Student: The target is a bacterial Primase C-terminal 2 domain-containing protein.

Target sequence: MTFNEYKLSLSQNSPPKNLNDLLIALWYDAKGDPSTDEASWDKVHKITQDISGKDAAWVHAYLHRKEGDSGNASYWYSRAGKQFSNKTLDEEWEEIVKALLNR

Starting binder: SPALDRKLDELILENERLIAAMKRNPGDVEAHEGKYMDQRGALSRLRKMDRAAGNSTEATRRRLAEAQKLLDEAESILEELQ

Tutor: All the structures and binding outcomes here are computer predictions, not measurements.

Student: What happens with phenylalanine in place of the binder's Ser44?

Tutor: Ser44, on the binder's second helix, has no stable contact with the target. The mutation is predicted to be helpful and is carried forward. Phe44 rests against the target's Gly68 and Asp69, probably because a broad ring can cover a loop that serine hardly reaches. Elsewhere, binder Met37 gains contact with target Trp76, and binder Lys48 forms a salt bridge and hydrogen bond with target Glu67, though binder Asp38 loses its hydrogen bond to target His64.

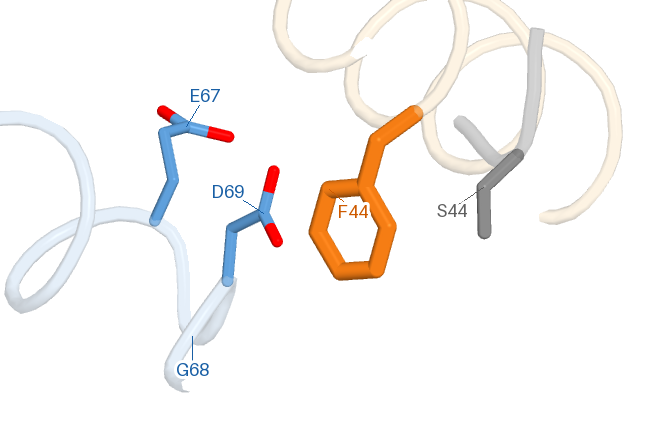
Phenylalanine (orange) in place of binder Ser44 (gray), with target Glu67, Gly68 and Asp69 in blue. Only one of the repeated predictions is pictured each time, with dashes for its possible hydrogen bonds; a bond that most other predictions lack is treated as absent in the text.

Student: And tyrosine in place of Ala42 on that helix?

Tutor: Ala42 lies against the target's Trp41. Predicted binding is stronger with tyrosine, making this the best design so far. The partner is still Trp41, but an aromatic ring presumably offers it more surface than a methyl group does. Binder Met49 meanwhile loses contact with target Glu38.

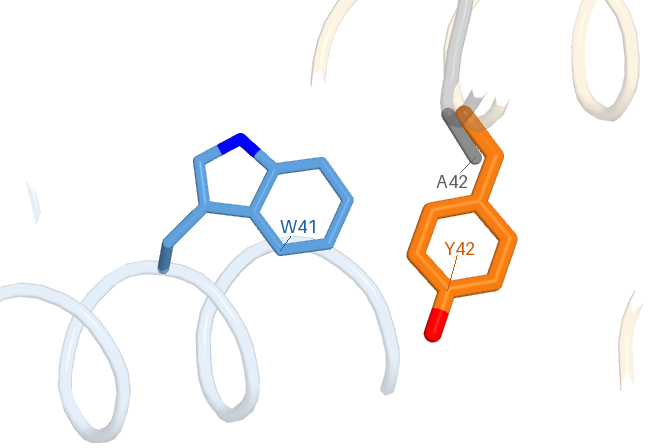
Tyrosine in place of binder Ala42, beside target Trp41.

Student: What about aspartate in place of the binder's Glu30?

Tutor: Glu30, early in the second helix, leans on the target's Arg79 and forms a salt bridge with it. The mutation is predicted to be neutral, so Glu30 stays. The shorter aspartate only grazes target Tyr75 and Arg79, while binder Met49 regains target Glu38. Either that bridge contributes little or the regained contact offsets its loss.

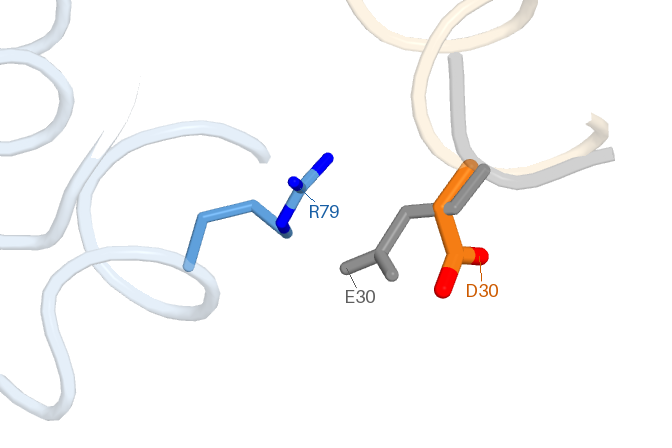
Aspartate in place of binder Glu30, with target Arg79.

Student: How does leucine in place of the binder's Met37 fare?

Tutor: Met37, midway along the same helix, nestles against the target's Asn72, Tyr75 and Trp76, and its backbone hydrogen-bonds to Asn72. Leucine is strongly disfavored by the calculation. No reliable bound arrangement emerges, so there are no new contacts to interpret. Leucine is also hydrophobic, but its branched shape may not fit where flexible methionine does.

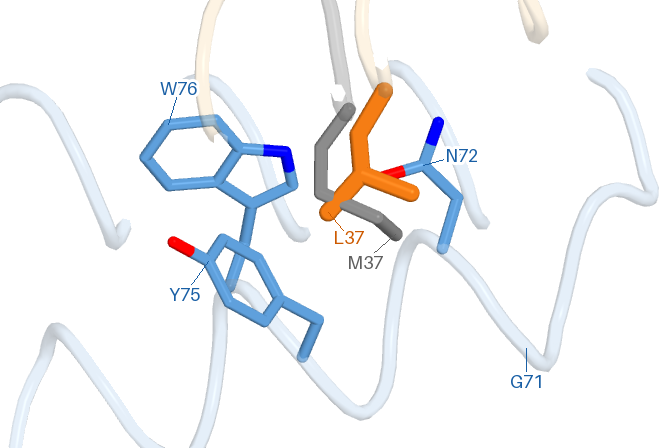
Leucine in place of binder Met37, with target Asn72, Tyr75 and Trp76.

Student: And proline in place of Met37?

Tutor: This replaces the same methionine, lying against target Asn72, Tyr75 and Trp76. Predicted binding is far weaker than for the best design so far, and again the binder's placement is uncertain. Proline lacks the backbone amide hydrogen a helix relies on, so it may distort the helix as well as remove methionine's packing.

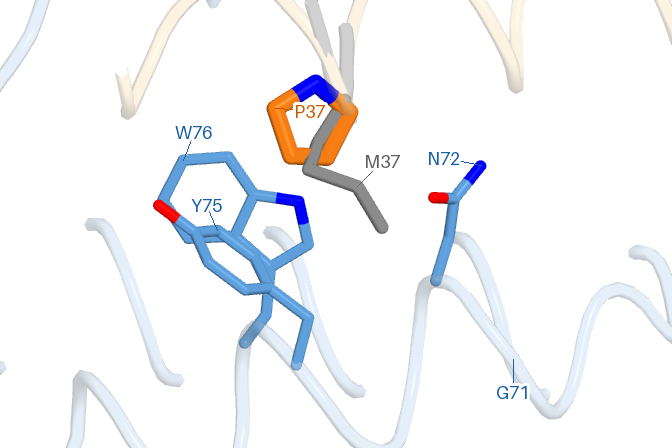
Proline in place of binder Met37, near target Asn72, Tyr75 and Trp76.

Student: What does glutamine in place of Met37 do?

Tutor: It puts a polar chain of similar length where methionine meets those same target residues. The mutation is predicted to be very harmful, so Met37 remains. Glutamine keeps the backbone hydrogen bond to target Asn72 and still touches Tyr75 and Trp76, but no longer packs against Asn72. Binder Met49 picks up target Glu38. These small shifts hardly explain so large a drop; one possibility is the cost of burying a polar amide against aromatic rings.

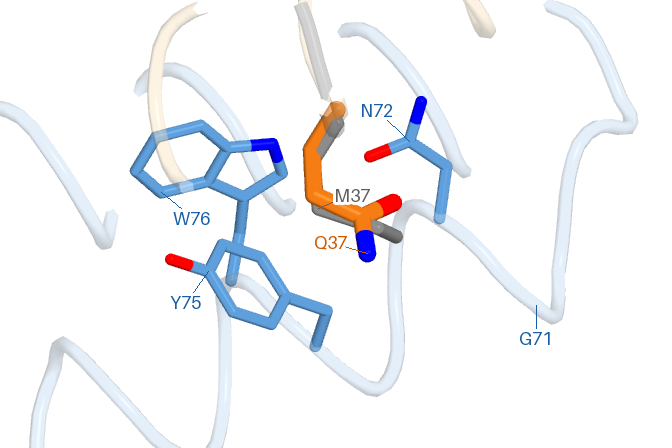
Glutamine in place of binder Met37, alongside target Asn72, Tyr75 and Trp76.

Student: What about glutamate in place of the binder's Gly34?

Tutor: Gly34, a helical turn before Met37, hydrogen-bonds through its backbone to the target's Tyr75. The calculation favors glutamate, and it is kept. That hydrogen bond gives way to packing against target Trp76 and a salt bridge with target Arg79, while binder Asp38 comes to rest against target Gln49. The added reach and complementary charge probably help, and replacing glycine may also steady the helix.

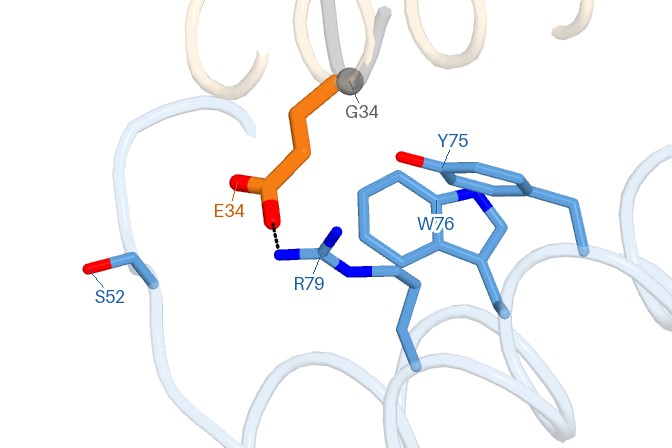
Glutamate in place of binder Gly34, with target Tyr75, Trp76 and Arg79.

Student: How about asparagine in place of the binder's Lys48?

Tutor: Lys48, late in the second helix, makes a salt bridge with the target's Glu67 and a hydrogen bond to that residue's backbone. Asparagine is predicted to be deleterious. It has no lasting contact with the target, probably because it is short and uncharged. Binder Glu34 gains packing against target Arg79, but a salt bridge between binder Lys35 and target Asp50 disappears.

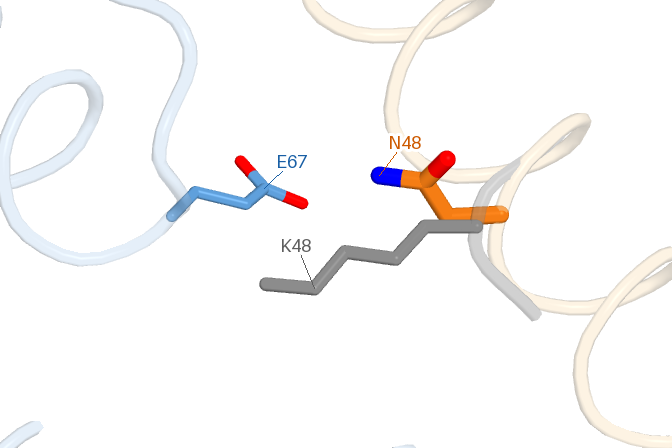
Asparagine in place of binder Lys48, with target Glu67.

Student: And arginine in place of Lys48?

Tutor: That preserves the positive charge with which lysine engages target Glu67. Predicted binding is weaker, so lysine stays. Arginine makes the same salt bridge and the same hydrogen bond to the backbone, leaving the result unexplained by the contacts. Its bulkier tip may simply fit less comfortably.

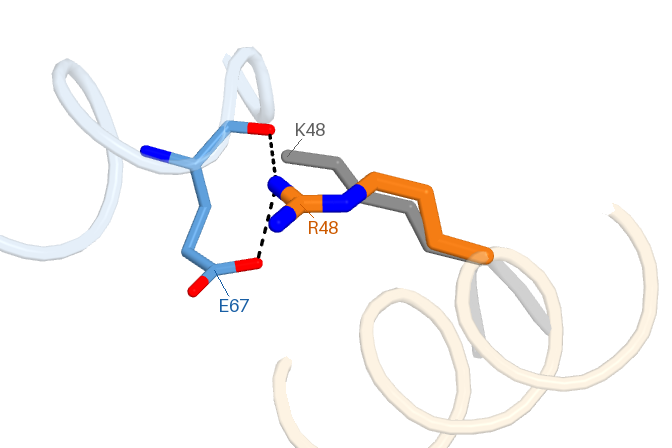
Arginine in place of binder Lys48, beside target Glu67.

Student: What comes of alanine in place of the binder's Ser76?

Tutor: Ser76 is on the third helix and does not consistently touch the target. The mutation is predicted to be harmless but offers no gain, and it is not kept. Alanine does not engage the target either, which likely explains the indifference.

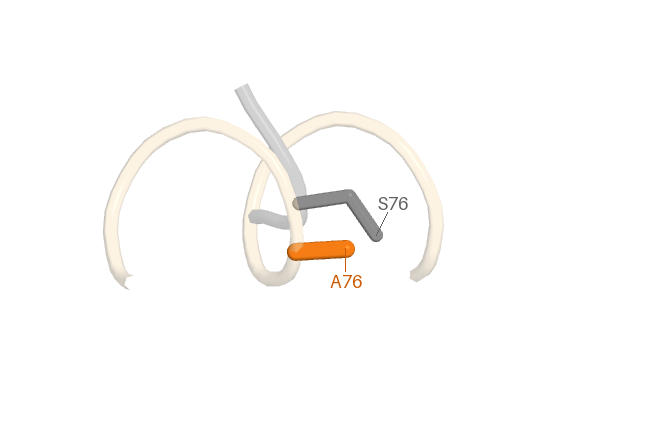
Alanine in place of binder Ser76, with no target residue near enough to show.

Student: What about tryptophan in place of the binder's Arg45?

Tutor: Arg45, on the second helix, lies along the target's Trp41 and forms a salt bridge with its Glu67. This variant is disfavored by the calculation, so arginine is retained. Tryptophan touches target Glu38 and Trp41 and hydrogen-bonds to the backbone of target Pro34, while binder Glu34 adds packing against target Arg79. However, the salt bridges to Glu67 from binder positions 45 and 48 are lost. The new contacts apparently cannot replace that charge pairing.

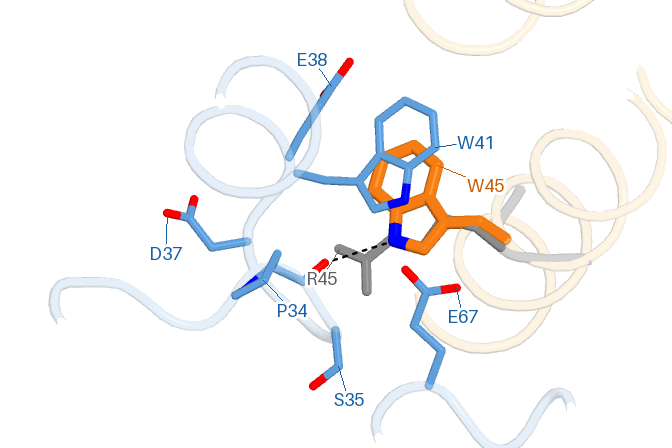
Tryptophan in place of binder Arg45, among target Pro34, Glu38, Trp41 and Glu67.

Student: How does isoleucine in place of the binder's Asp38 turn out?

Tutor: In the starting design, this second-helix aspartate hydrogen-bonds to target His60, His64 and Trp76, but in the best design so far it only rests against target Gln49. Isoleucine is predicted to be beneficial and is carried forward. It keeps the Gln49 contact and also packs against His60 and Trp76. A hydrophobic side chain probably suits these rings better than a charge left without hydrogen-bond partners.

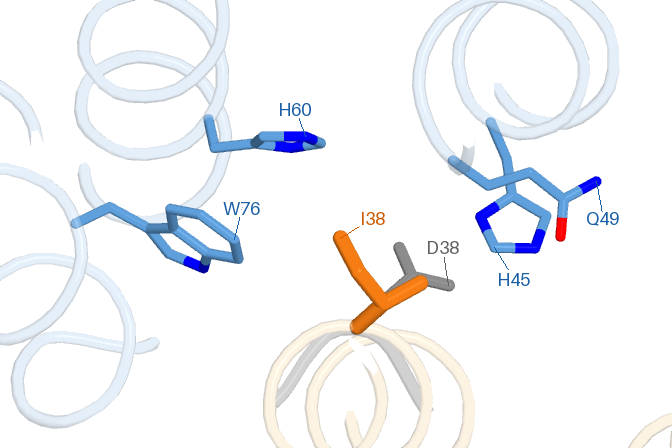
Isoleucine in place of binder Asp38, with target His45, Gln49, His60 and Trp76.

Student: And phenylalanine in place of the binder's Glu34?

Tutor: Glu34 touches the target's Trp76 and pairs with its Arg79. Compared with the best design so far, now carrying Ile38, predicted binding is weaker. The ring contacts target Ile51, Ser52 and Trp76 but cannot form the salt bridge, which seems to matter more than the added surface.

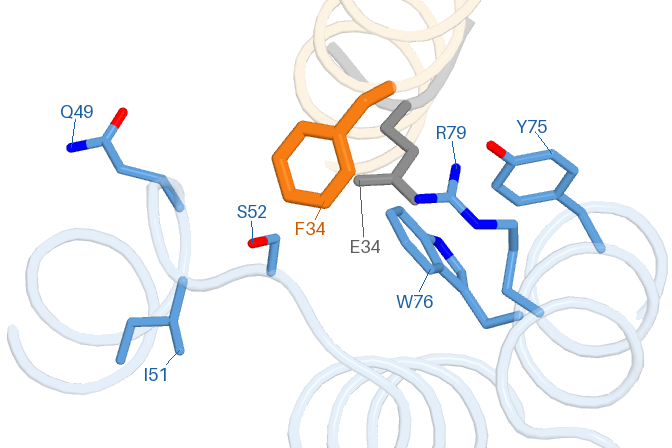
Phenylalanine in place of binder Glu34, near target Ile51, Ser52, Trp76 and Arg79.

Student: What about tryptophan in place of Glu34?

Tutor: The comparison is again with glutamate against target Trp76 and Arg79. Tryptophan is predicted to be harmful. It spreads over target Ser52, Ala57, Trp76 and Arg79, and binder Arg40 gains contact with target Asn72. Yet the salt bridge is gone, as is the hydrogen bond from binder Met37's backbone to Asn72. Touching Arg79 appears to be no substitute for matching its charge.

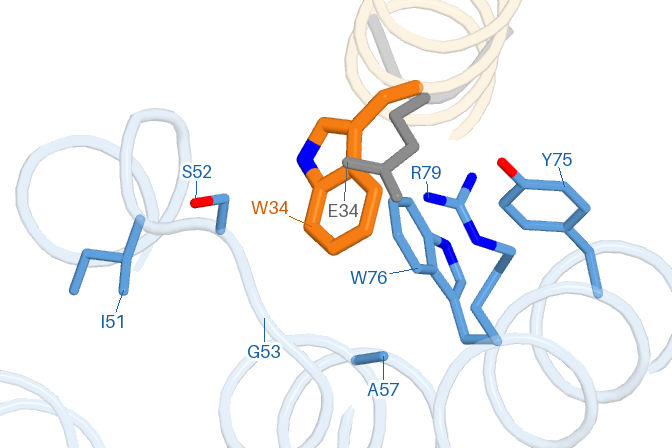
Tryptophan in place of binder Glu34, with target Ser52, Ala57, Trp76 and Arg79.

Student: With Ile38 now in the binder, what does arginine in place of Lys48 do?

Tutor: Here Lys48 packs against target Glu67 in addition to its salt bridge and its hydrogen bond to the backbone. The calculation again disfavors arginine. The polar links survive but the packing does not, consistent with lysine fitting better, although the earlier arginine variant falls behind without any such difference.

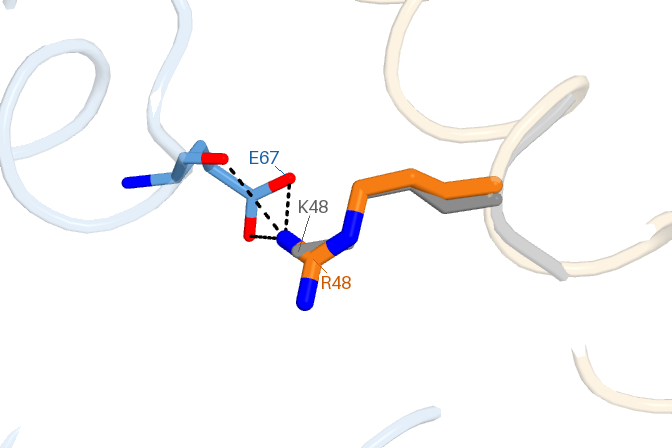
Arginine in place of binder Lys48, shown with target Glu67.

Student: How about asparagine in place of the binder's Phe44?

Tutor: Phe44 now covers the target's Glu67, Gly68 and Asp69. The mutation is predicted to be deleterious, so phenylalanine stays. Asparagine trades that packing for a hydrogen bond to Asp69. Together with the original serine, this suggests that a broad ring serves this stretch better than a small polar group.

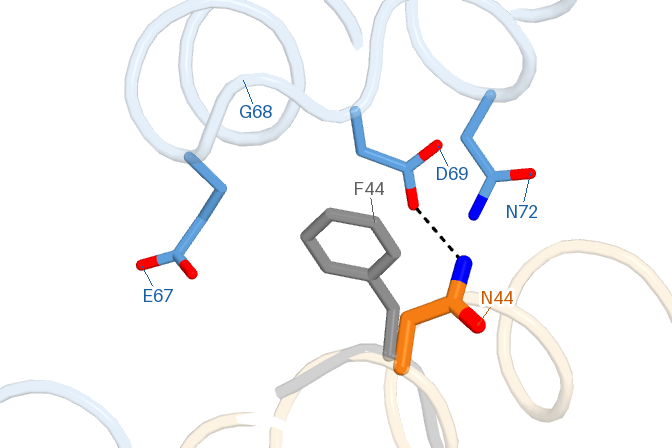
Asparagine in place of binder Phe44, beside target Glu67, Gly68 and Asp69.

Student: And tyrosine in place of the binder's Glu34?

Tutor: Glu34 still has its contact with target Trp76 and its salt bridge to target Arg79. With tyrosine, predicted binding is much weaker. It touches Trp76 and hydrogen-bonds to the backbone of target Ile51, but loses the bridge, a likely cost for every aromatic residue tried here. The contacts do not explain why tyrosine suffers most.

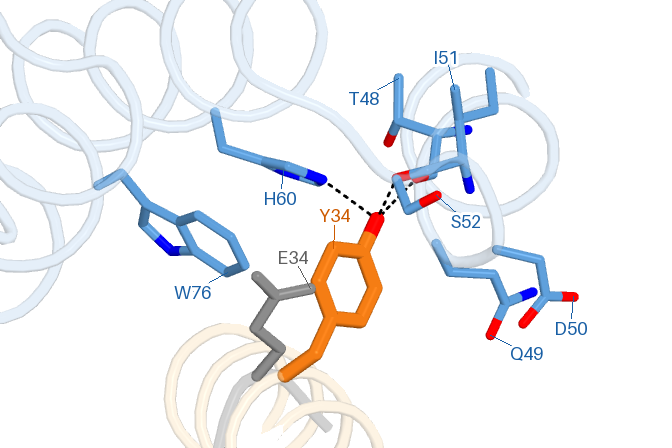
Tyrosine in place of binder Glu34, with target Ile51, Ser52 and Trp76.

Student: Which design is best overall?

Tutor: The variant with glutamate in place of Gly34, isoleucine in place of Asp38, tyrosine in place of Ala42 and phenylalanine in place of Ser44. Its predicted binding is far stronger than the starting binder's, and its interface is modelled with confidence.

Its sequence: SPALDRKLDELILENERLIAAMKRNPGDVEAHEEKYMIQRGYLFRLRKMDRAAGNSTEATRRRLAEAQKLLDEAESILEELQ

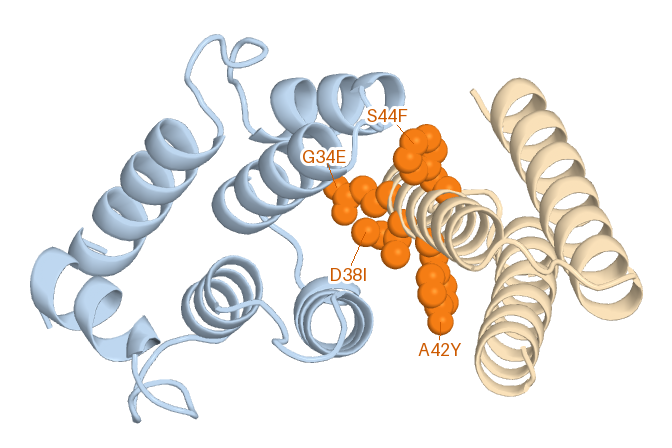
The whole final complex, with the target pale blue, the binder pale orange and the side chains that differ from the start as orange spheres.

Student: So what does this target want from a binder?

Tutor: The predictions favor an interface carried by the binder's second helix, with a hydrophobic middle and charged ends. In the middle, they favor flexible Met37 against target Asn72, Tyr75 and Trp76, and nonpolar Ile38 against target Gln49, His60 and Trp76. Aromatic rings are preferred at binder position 42, against target Trp41 and His45, and at binder position 44, over target Glu67 through Asp69.

At one end, the calculation favors the binder's acidic Glu34 facing target Arg79; at the other, its basic Arg45 and Lys48 facing target Glu67. The conservative mutations at binder positions 30 and 76 make little predicted difference.

The predictions argue against trading the salt bridges at binder positions 34 and 45 for aromatic bulk, placing a small polar residue at 44 or 48, or putting proline or glutamine at 37. They also disfavor some seemingly mild swaps: leucine in place of Met37, and arginine in place of Lys48.